Mutations in an antibody Fv modelled against GrdX

The target is the GrdX protein of an unclassified Aminobacterium, possibly just one domain of it.

Target sequence: MRILSNNPRVISAFSQAESIKGSASLVLEFARKYIHVGFVLFAHPLAGNARLCRNPYRSVVLDGPQNEVCARSVLWIDDAIERLSRGQFDSDIAKQDDYSFIDYDLLLSTIRLNIT

Starting Fv: VH: DVQLQESGPSLVKPSQTLSLTCSVTGDLVGYRIWSWIRKFPGNRLEYMGYVFDPELLDYNPSLKSRISITRDTSKNQYYLDLNSVTTEDTATYYCANDNFYYWGQGTLVTVSA VL: DIVLTQSPATLSVTPGNSVSLSCRASQSFDLSLHWYQQKSHESPRLLIKAVSTRASGIPSRFSGSGSGTDFTLSINSVETEDFGMYFCQQDYDEVVTFGGGTKLEIK

Structure prediction before any mutation:
């Protein structure tokens, strides 16, 4: 399991998580690079959160790597990158802690639903 | 366990290029983001930049005209090149991962005539 | 760039006493403040992530707090192994910066 995130709460909770210094869009660009070397998305990066496009924090969970590129993961990451490119992130400092928690909570839910 | 080890010359002359190697064990260089940090005499730390691949990297604006960070996935190494050094580039150089959880031991590079 | 100003520059303490180290940021942010320890001849070691979360293996005598522009590292009952340099670091904006450090030394 590999975690890519710009969320300090996630980086704090998962010592092996990779810290992306930049926007939520940059996190998805790195995830796309990982997919093309054989990593596989646990879930669509925008699943489960109607406000994800405005949340400045993003966490992505990957599995693998495997030998072949996962076509579903390519479709999901390209769709997510496109959707994030259409809007603006909410930069309100007063909301940073809440946004951080929402992303973290969704990450935990994604991990729980995909562990057997 | 991820382990990092810096290597390279300890003495570089002014106007030359400082070149360092970070050797990585316990992870694959192509599967992670890697950084360089340096510590000057007097304990000032400076973040230098990161690399993932030639298309995804970034450098501290103060260094952008003379720095290059690269990788070689076949050797499991990543590199620092700092051009046109002066005595002000004398520092201990560290390789580290993206969240600064794993650090190399550091290597002192002295720039001196 | 975000400037991090640490104070005091040097803090002398008798083992067993408690101390607080200050880090002040030139602009306001939340969560993106981290603390490192560096002992003589060693690499920096992550102590506290995201203002208040101890890194793995860090003793409970270390704690962090703060918000906005003012952040604090507290060491309850300083031990002899705690002497060395302490740095704050921010990654809120695209240019990572470190504070100038506080030297913790034996009184």
């Amino acid at each position: 399991m590999r975690i890519l995130s710009n969320n300090p709460r996630v980086i704090s909770a998962f010592s092996q998580a990779e810290s992306i210094k930049g926007s939520a869009s940059l996190v998805l660009e790195f995830a796309r690079k990982y997919i093309h070397v054989g990593f596989v998305l646990f879930a669509h990066p925008l699943a489960g959160n109607a406000r994800l496009c405005r949340n400045p924090y993003r966490s992505v969970v990957l599995d693998g790597p495997q030998n072949e590129v996962c076509a579903r993961s390519v479709l999901w990451i390209d769709d997510a990158i496109e959707r994030l490119s259409r809007g603006q992130f909410d930069s309100d400092i007063a909301k940073q802690d809440d946004y951080s928690f929402i992303d973290y909570d969704l990450l935990l839910s994604t991990i729980r639903l995909n562990i057997t | 366990d991820v382990q990092l080890q810096e290597s390279g010359p300890s003495l570089v002359k002014p106007s030359q290029t400082l070149s360092l190697t970070c050797s990585v064990t316990g992870d694959l260089v192509g599967y992670r983001i890697w950084s360089w940090i340096r510590k000057f005499p007097g304990n000032r730390l400076e973040y230098m930049g990161y690399v993932f691949d030639p298309e995804l990297l970034d450098y501290n604006p103060s260094l952008k005209s003379r720095i290059s960070i690269t990788r070689d996935t076949s050797k499991n190494q990543y590199y620092l090149d700092l051009n046109s050094v002066t005595t002000e580039d004398t520092a201990t150089y560290y390789c580290a991962n993206d969240n600064f959880y794993y650090w190399g031991q550091g290597t002192l590079v002295t720039v001196s005539a | 760039d975000i400037v991090l100003t640490q104070s005091p520059a040097t803090l002398s303490v008798t083992p067993g006493n408690s101390v607080s180290l200050s880090c002040r940021a030139s602009q306001s942010f939340d969560l993106s403040l981290h603390w490192y320890q560096q002992k003589s001849h060693e690499s920096p070691r992550l102590l506290i992530k995201a203002v208040s979360t101890r890194a793995s293996g860090i003793p409970s005598r270390f704690s962090g707090s703060g918000s906005g522009t003012d952040f604090t590292l507290s060491i309850n009952s300083v031990e002899t192994e705690d002497f060395g340099m302490y740095f704050c670091q921010q990654d809120y904006d695209e240019v990572v910066t470190f504070g100038g450090g506080t030297k913790l030394e034996i009184k």

The site spans helical residues P8, I11, S12, F30, K33, Y34, V37 and Q96, the loop from F14 to K21, and nearby R2, F39, Y57 and P65. Antibody residues are marked VH or VL and numbered sequentially along each chain, while unmarked residues belong to the target. All structures, and all verdicts on binding, come from computation rather than measurement. Each round is compared with the incumbent, the best design so far.

Round 1. The first variant is VH D98N/VL F29L. VH D98, in CDR-H3, lies against E18 and S19 and hydrogen-bonds with S19 and K21, while VL F29 only grazes Q96. Predicted affinity is much higher, and the variant becomes the incumbent. VH N98 touches S19 and K21 lightly, and VL L29 has no stable contact. Removing a negative charge beside E18 plausibly helps, as may the loss of a similar repulsion between VL D30 and D97, but neither mutation is tested alone.

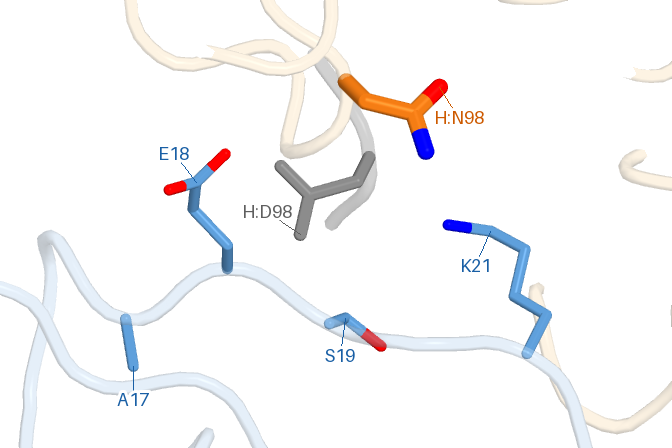
VH D98N beside target A17, E18, S19 and K21, with the old side chain gray, the new one orange and target residues blue. Here and below, any dashes link polar atoms that lie close in one sampled model; the text goes by what most predictions agree on, which may be fewer bonds.

Round 2. VL L31G removes a CDR-L1 side chain that rests on P8. Computed binding goes up, and the mutation is carried forward. The glycine hardly reaches P8, but neighbouring VL D30 now lies against P8 and Y57. VH N99 gains a hydrogen bond to the S19 backbone, although VH bonds to S15, Q16 and E18 disappear. Losing the bulky leucine may let CDR-L1 settle more favorably.

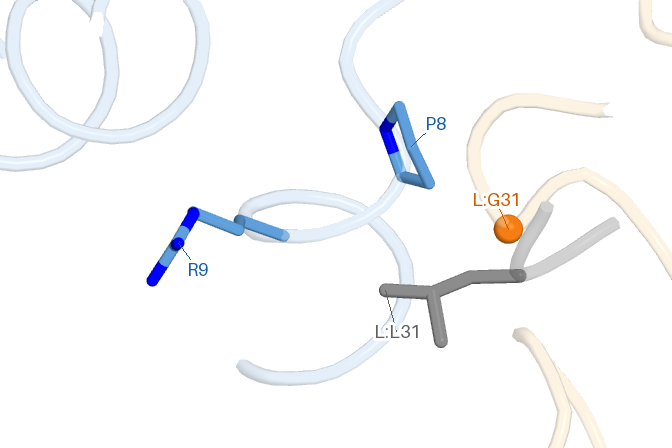
VL L31G near target P8 and R9.

Round 3. In VH Y31H/VL D30G, the original tyrosine sits on V37, F39 and P65 and bonds to R2 through its backbone. The aspartate contacts P8 and hydrogen-bonds to Y57. The pair underperforms in silico. VH H31 keeps the tyrosine's partners, whereas VL G30 loses Y57 and only skims P8. That loss is a likely cost, though the smaller histidine ring may also contribute.

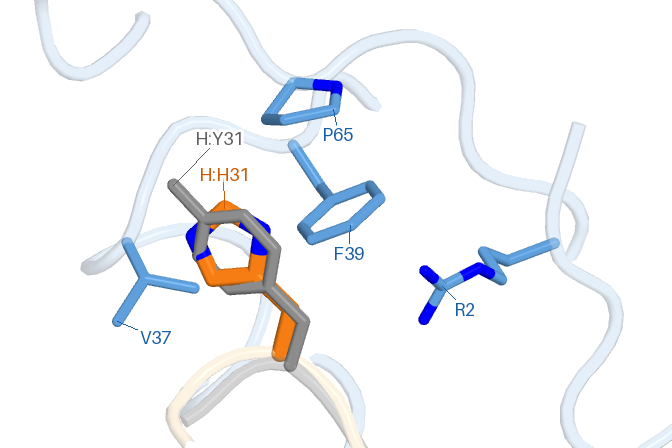
VH Y31H with target R2, V37, F39 and P65.

Round 4. VL S32Y enlarges a serine that just brushes P8. Predicted binding is much weaker. The tyrosine covers P8 and bonds to the N6 backbone, but VL D30 no longer lies against P8 and Y57, and VH N99 loses its bond to S19. The ring appears to displace contacts worth more than those it adds.

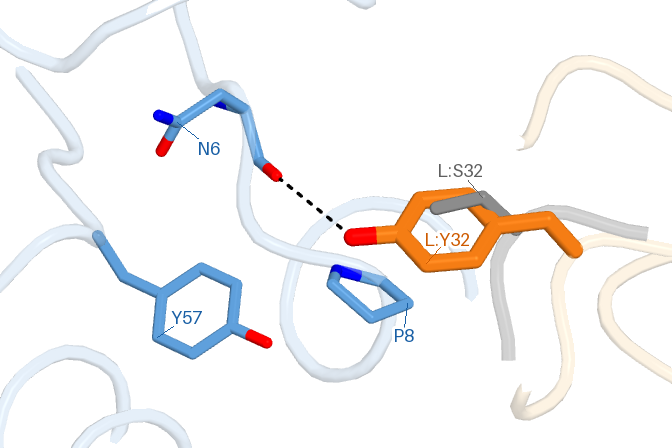
VL S32Y among target N6, P8 and Y57.

Round 5. VH G30F/Y101L changes a glycine in slight contact with V37 and a tyrosine that bonds to the S15 backbone. Computed binding goes down. VH F30 rests on V37, VH L101 only grazes S15 and Q16, and the salt bridge from VH D27 to R2 is lost. The phenylalanine may disturb CDR-H1, but the two effects cannot be separated.

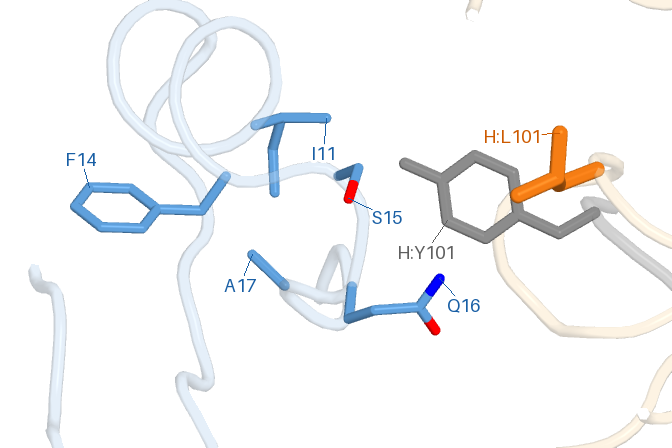
VH Y101L beside target I11, F14, S15, Q16 and A17.

Round 6. VH F100Y adds a hydroxyl to a ring at the edge of K21. Predicted affinity is lower. The tyrosine makes fuller contact with K21, so the contacts do not explain the decline.

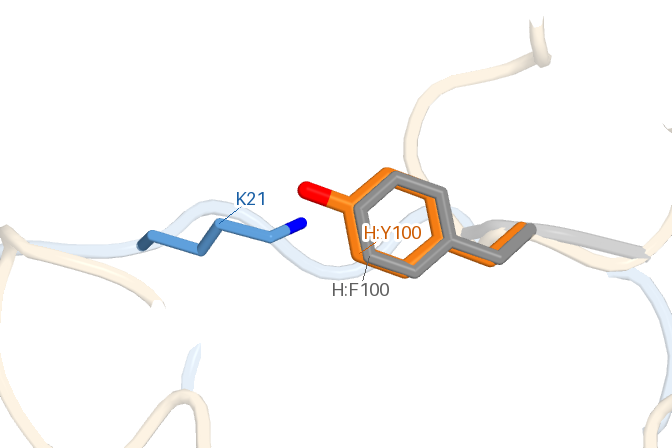
VH F100Y next to target K21.

Round 7. VH Y31K replaces the ring lying on V37, F39 and P65 with a flexible, charged chain. The variant underperforms the incumbent in silico. Lysine reaches the same residues and adds a bond to the V37 backbone, but this hydrophobic patch probably suits a broad aromatic face better.

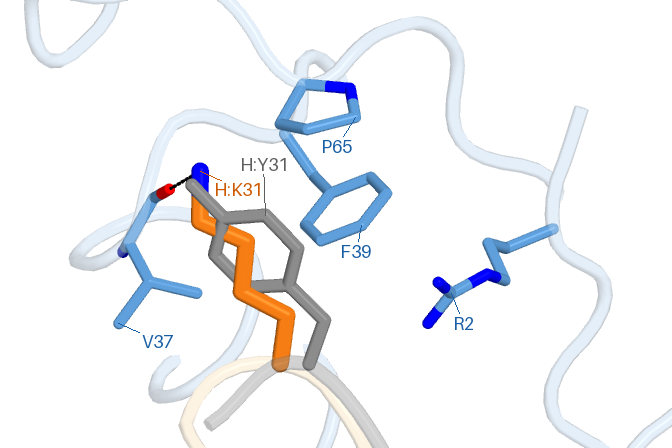
VH Y31K against target R2, V37, F39 and P65.

Round 8. VH N99T alters an asparagine that lies along E18 and S19 and bonds to the backbone of A17 and S19. Predicted binding is weaker. Threonine retains only the E18 contact, probably because its short, branched side chain cannot reach the loop backbone as the amide does.

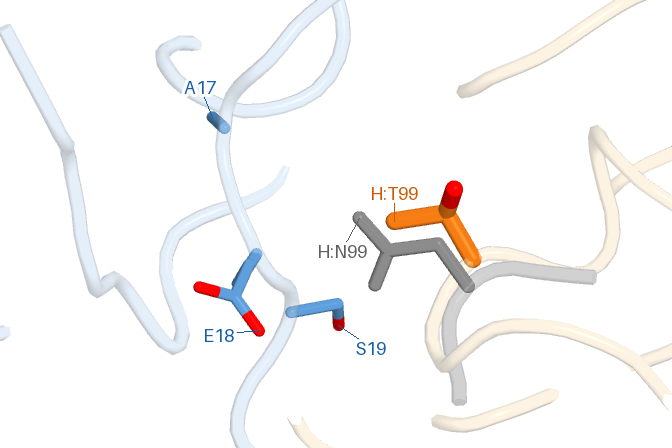
VH N99T at target A17, E18 and S19.

Round 9. VH Y31N puts a small amide in place of the tyrosine on V37, F39 and P65. Computed binding falls. The backbone bond to R2 survives, but of the patch only F39 remains in contact. Histidine, lysine and asparagine here all fit the inference that a large ring covers this surface best.

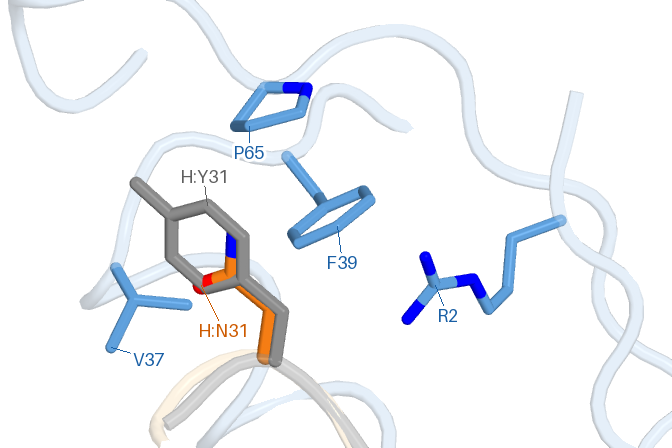
VH Y31N facing target R2, V37, F39 and P65.

Round 10. VH N99R substitutes a long, positive side chain for the amide that bonds to A17 and S19. Predicted affinity is far lower. Arginine bonds to the backbone of I11, F14, S15 and A17, yet VH N98 loses its backbone bond to K21 and VL D30 leaves Y57. Accommodating it may shift the whole Fv, at a cost the new bonds do not repay.

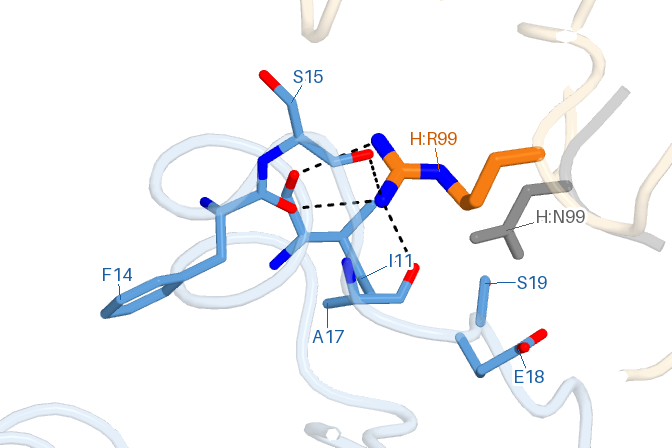
VH N99R with target I11, F14, S15, A17, E18 and S19.

Round 11. VH R32K changes an arginine that sits close to the like-charged R2. Computed binding goes down. Lysine scarcely meets R2, the VH D27 salt bridge disappears, and VH Y31 slips off F39 and P65 while gaining a bond to Y34. The arginine may help hold CDR-H1 in position despite the apparent repulsion.

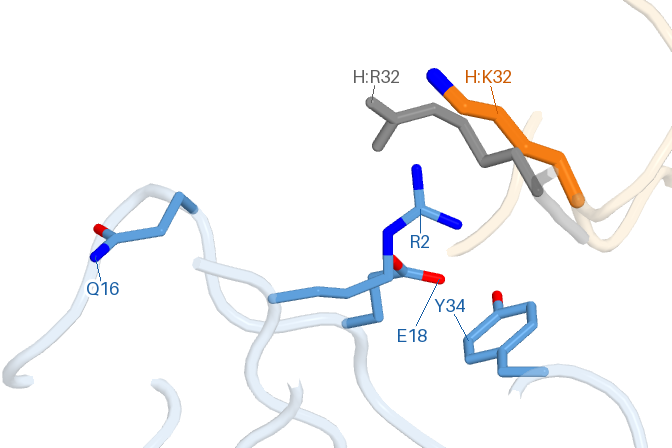
VH R32K near target R2, Q16, E18 and Y34.

Round 12. VH R32K/D53Q again replaces the arginine near R2, and also neutralizes an aspartate salt-bridged to K33. Predicted binding is much weaker, and no reliable bound arrangement emerges. Since VH R32K alone costs less, losing the charge pair with K33 probably adds to the damage.

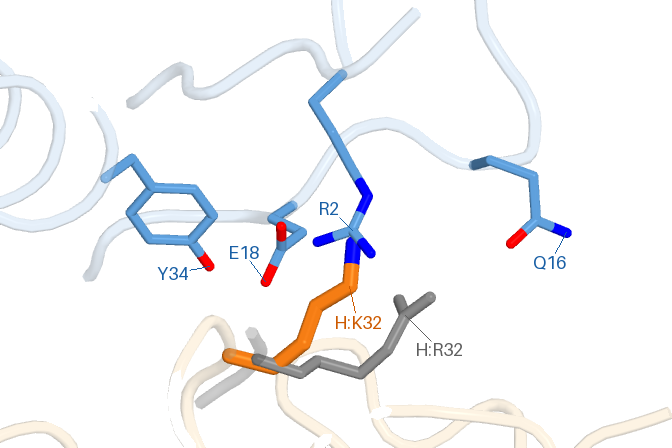
VH R32K, laid onto the earlier design's pose, with target R2, Q16, E18 and Y34.

Round 13. VH Y50R/N99D changes a tyrosine resting on F30 and the asparagine bonded to A17 and S19. The combination underperforms in silico. VH R50 gives up F30 and bonds to the K21 backbone, close to that lysine's positive charge. VH D99 keeps the S19 bond but loses A17. Either mutation could be responsible, as each trades an existing contact for a poorly placed charge.

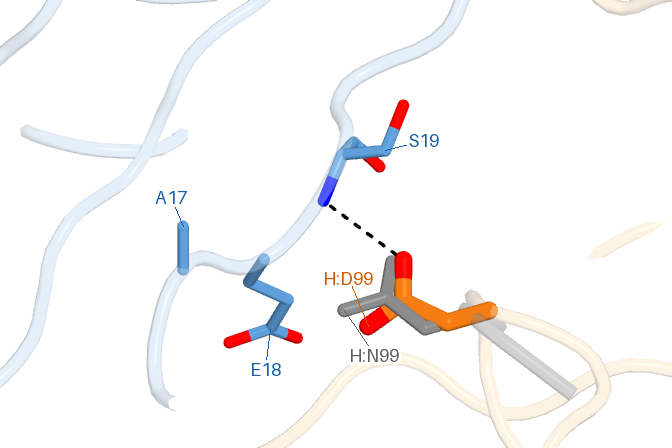
VH N99D beside target A17, E18 and S19.

Round 14. VH D27Y/E55W swaps aromatic rings for acids that form salt bridges with R2 and K33, respectively. Computed binding drops sharply. The complex cannot be modelled with confidence, so the new contacts are unknown. Lost charge pairing and added bulk are both plausible causes.

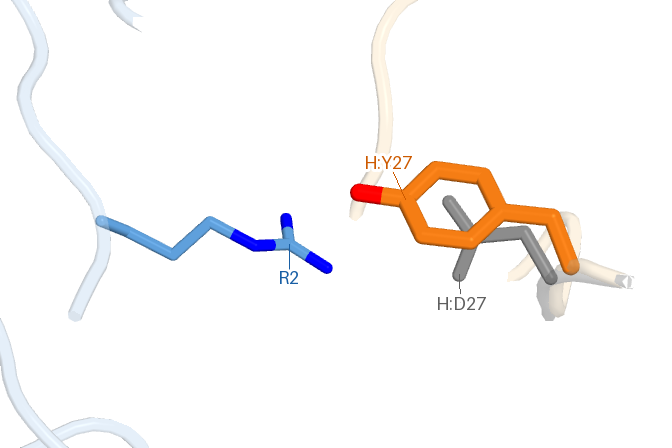
VH D27Y, laid onto the earlier design's pose, near target R2.

Round 15. VH Y101A truncates the tyrosine that bonds to the S15 backbone. Predicted affinity is essentially unchanged, and the incumbent stays. Alanine makes no lasting contact, which suggests that the bond is dispensable and that VH G30F may be the costlier mutation in round 5.

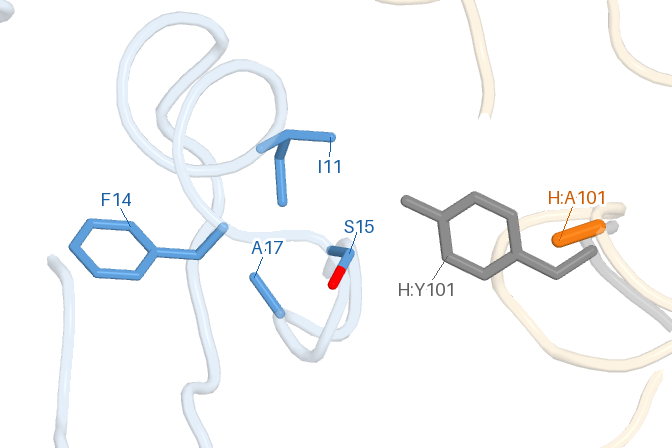
VH Y101A near target I11, F14, S15 and A17.

Round 16. VH I33R introduces a charge where isoleucine lies against F30. The variant underperforms badly in silico and yields no trustworthy pose. A long, charged side chain probably fits poorly into the hydrophobic cluster around F30.

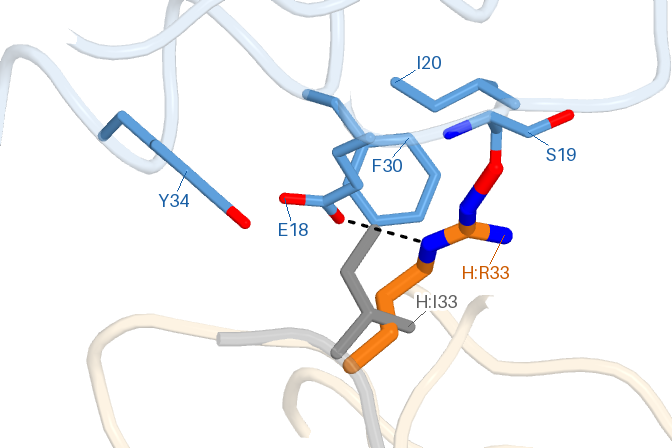
VH I33R with target E18, S19, I20, F30 and Y34.

Round 17. VL T53Y replaces a CDR-L2 threonine that hydrogen-bonds to S12. Predicted binding is weaker. The ring leans on S12 without making that bond, suggesting that a small hydroxyl side chain suits the serine better.

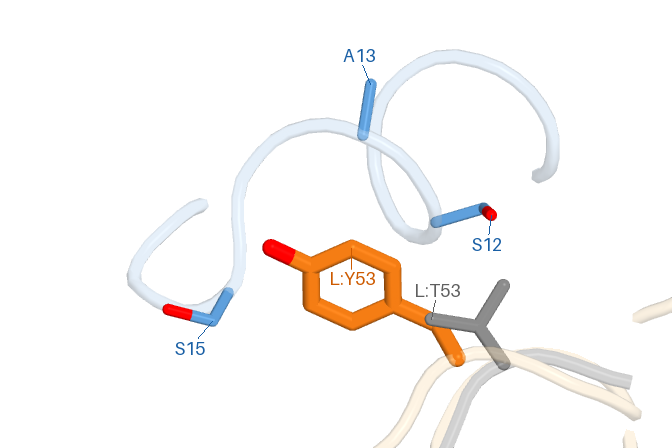
VL T53Y by target S12, A13 and S15.

Round 18. VH D58H changes a CDR-H2 aspartate with no persistent target contact. Predicted affinity is higher, and the variant becomes the incumbent. Histidine also stays clear of the target, and the only new contact is VH R32 against R2. The contacts do not explain the gain, which may be an indirect effect of charge or loop shape.

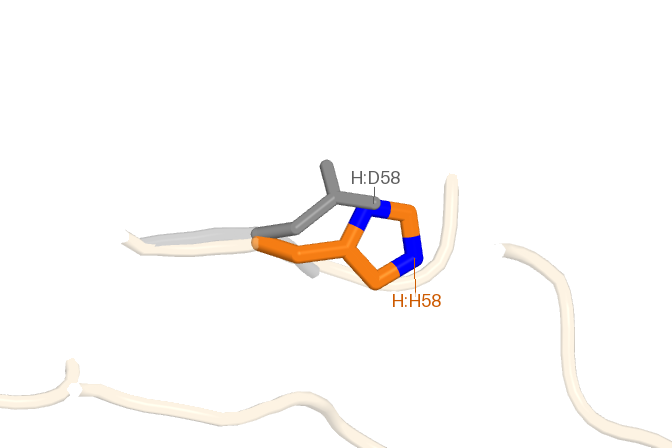
VH D58H, with no target residue close enough to be drawn.

The best design overall carries VH D58H/D98N and VL F29L/L31G. Its interface is modelled with confidence, and its predicted binding is far stronger than that of the starting Fv.

Final Fv: VH: DVQLQESGPSLVKPSQTLSLTCSVTGDLVGYRIWSWIRKFPGNRLEYMGYVFDPELLHYNPSLKSRISITRDTSKNQYYLDLNSVTTEDTATYYCANNNFYYWGQGTLVTVSA VL: DIVLTQSPATLSVTPGNSVSLSCRASQSLDGSLHWYQQKSHESPRLLIKAVSTRASGIPSRFSGSGSGTDFTLSINSVETEDFGMYFCQQDYDEVVTFGGGTKLEIK

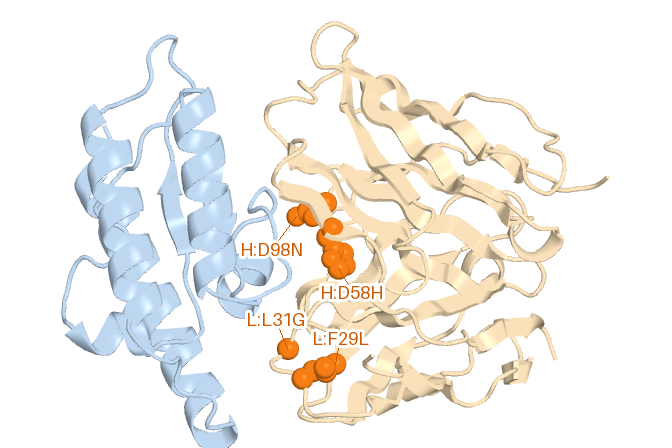
The final complex, with the target pale blue, the Fv pale orange and side chains that differ from the start as orange spheres.

Against this target, the predictions favor hydrophobic cover for two patches. VH I33, Y50, F52 and L56 gather on F30, and the large ring of VH Y31 lies over V37, F39 and P65. Charge pairing complements them, with VH D53 and E55 at K33 and VH R32 at E18, although these acids are only tested alongside other mutations. Along the A17–K21 loop, the preferred side chains are the neutral amides of VH N98 and N99, with VH F100 and VL D91 and V96 against K21. Near P8, small residues at VL 31 and 32 appear to leave room for VL D30 to reach Y57, while VL T53 supplies a hydroxyl for S12. Away from the interface, histidine is preferred to aspartate at VH 58.

The predictions argue against an acid at VH 98 or 99 beside E18, arginine in the cluster on F30, removal of the acids facing K33, and extra bulk at VL 32, VL 53 or VH 99. Added contacts alone are a poor guide, since several variants make new ones and still lose computed binding.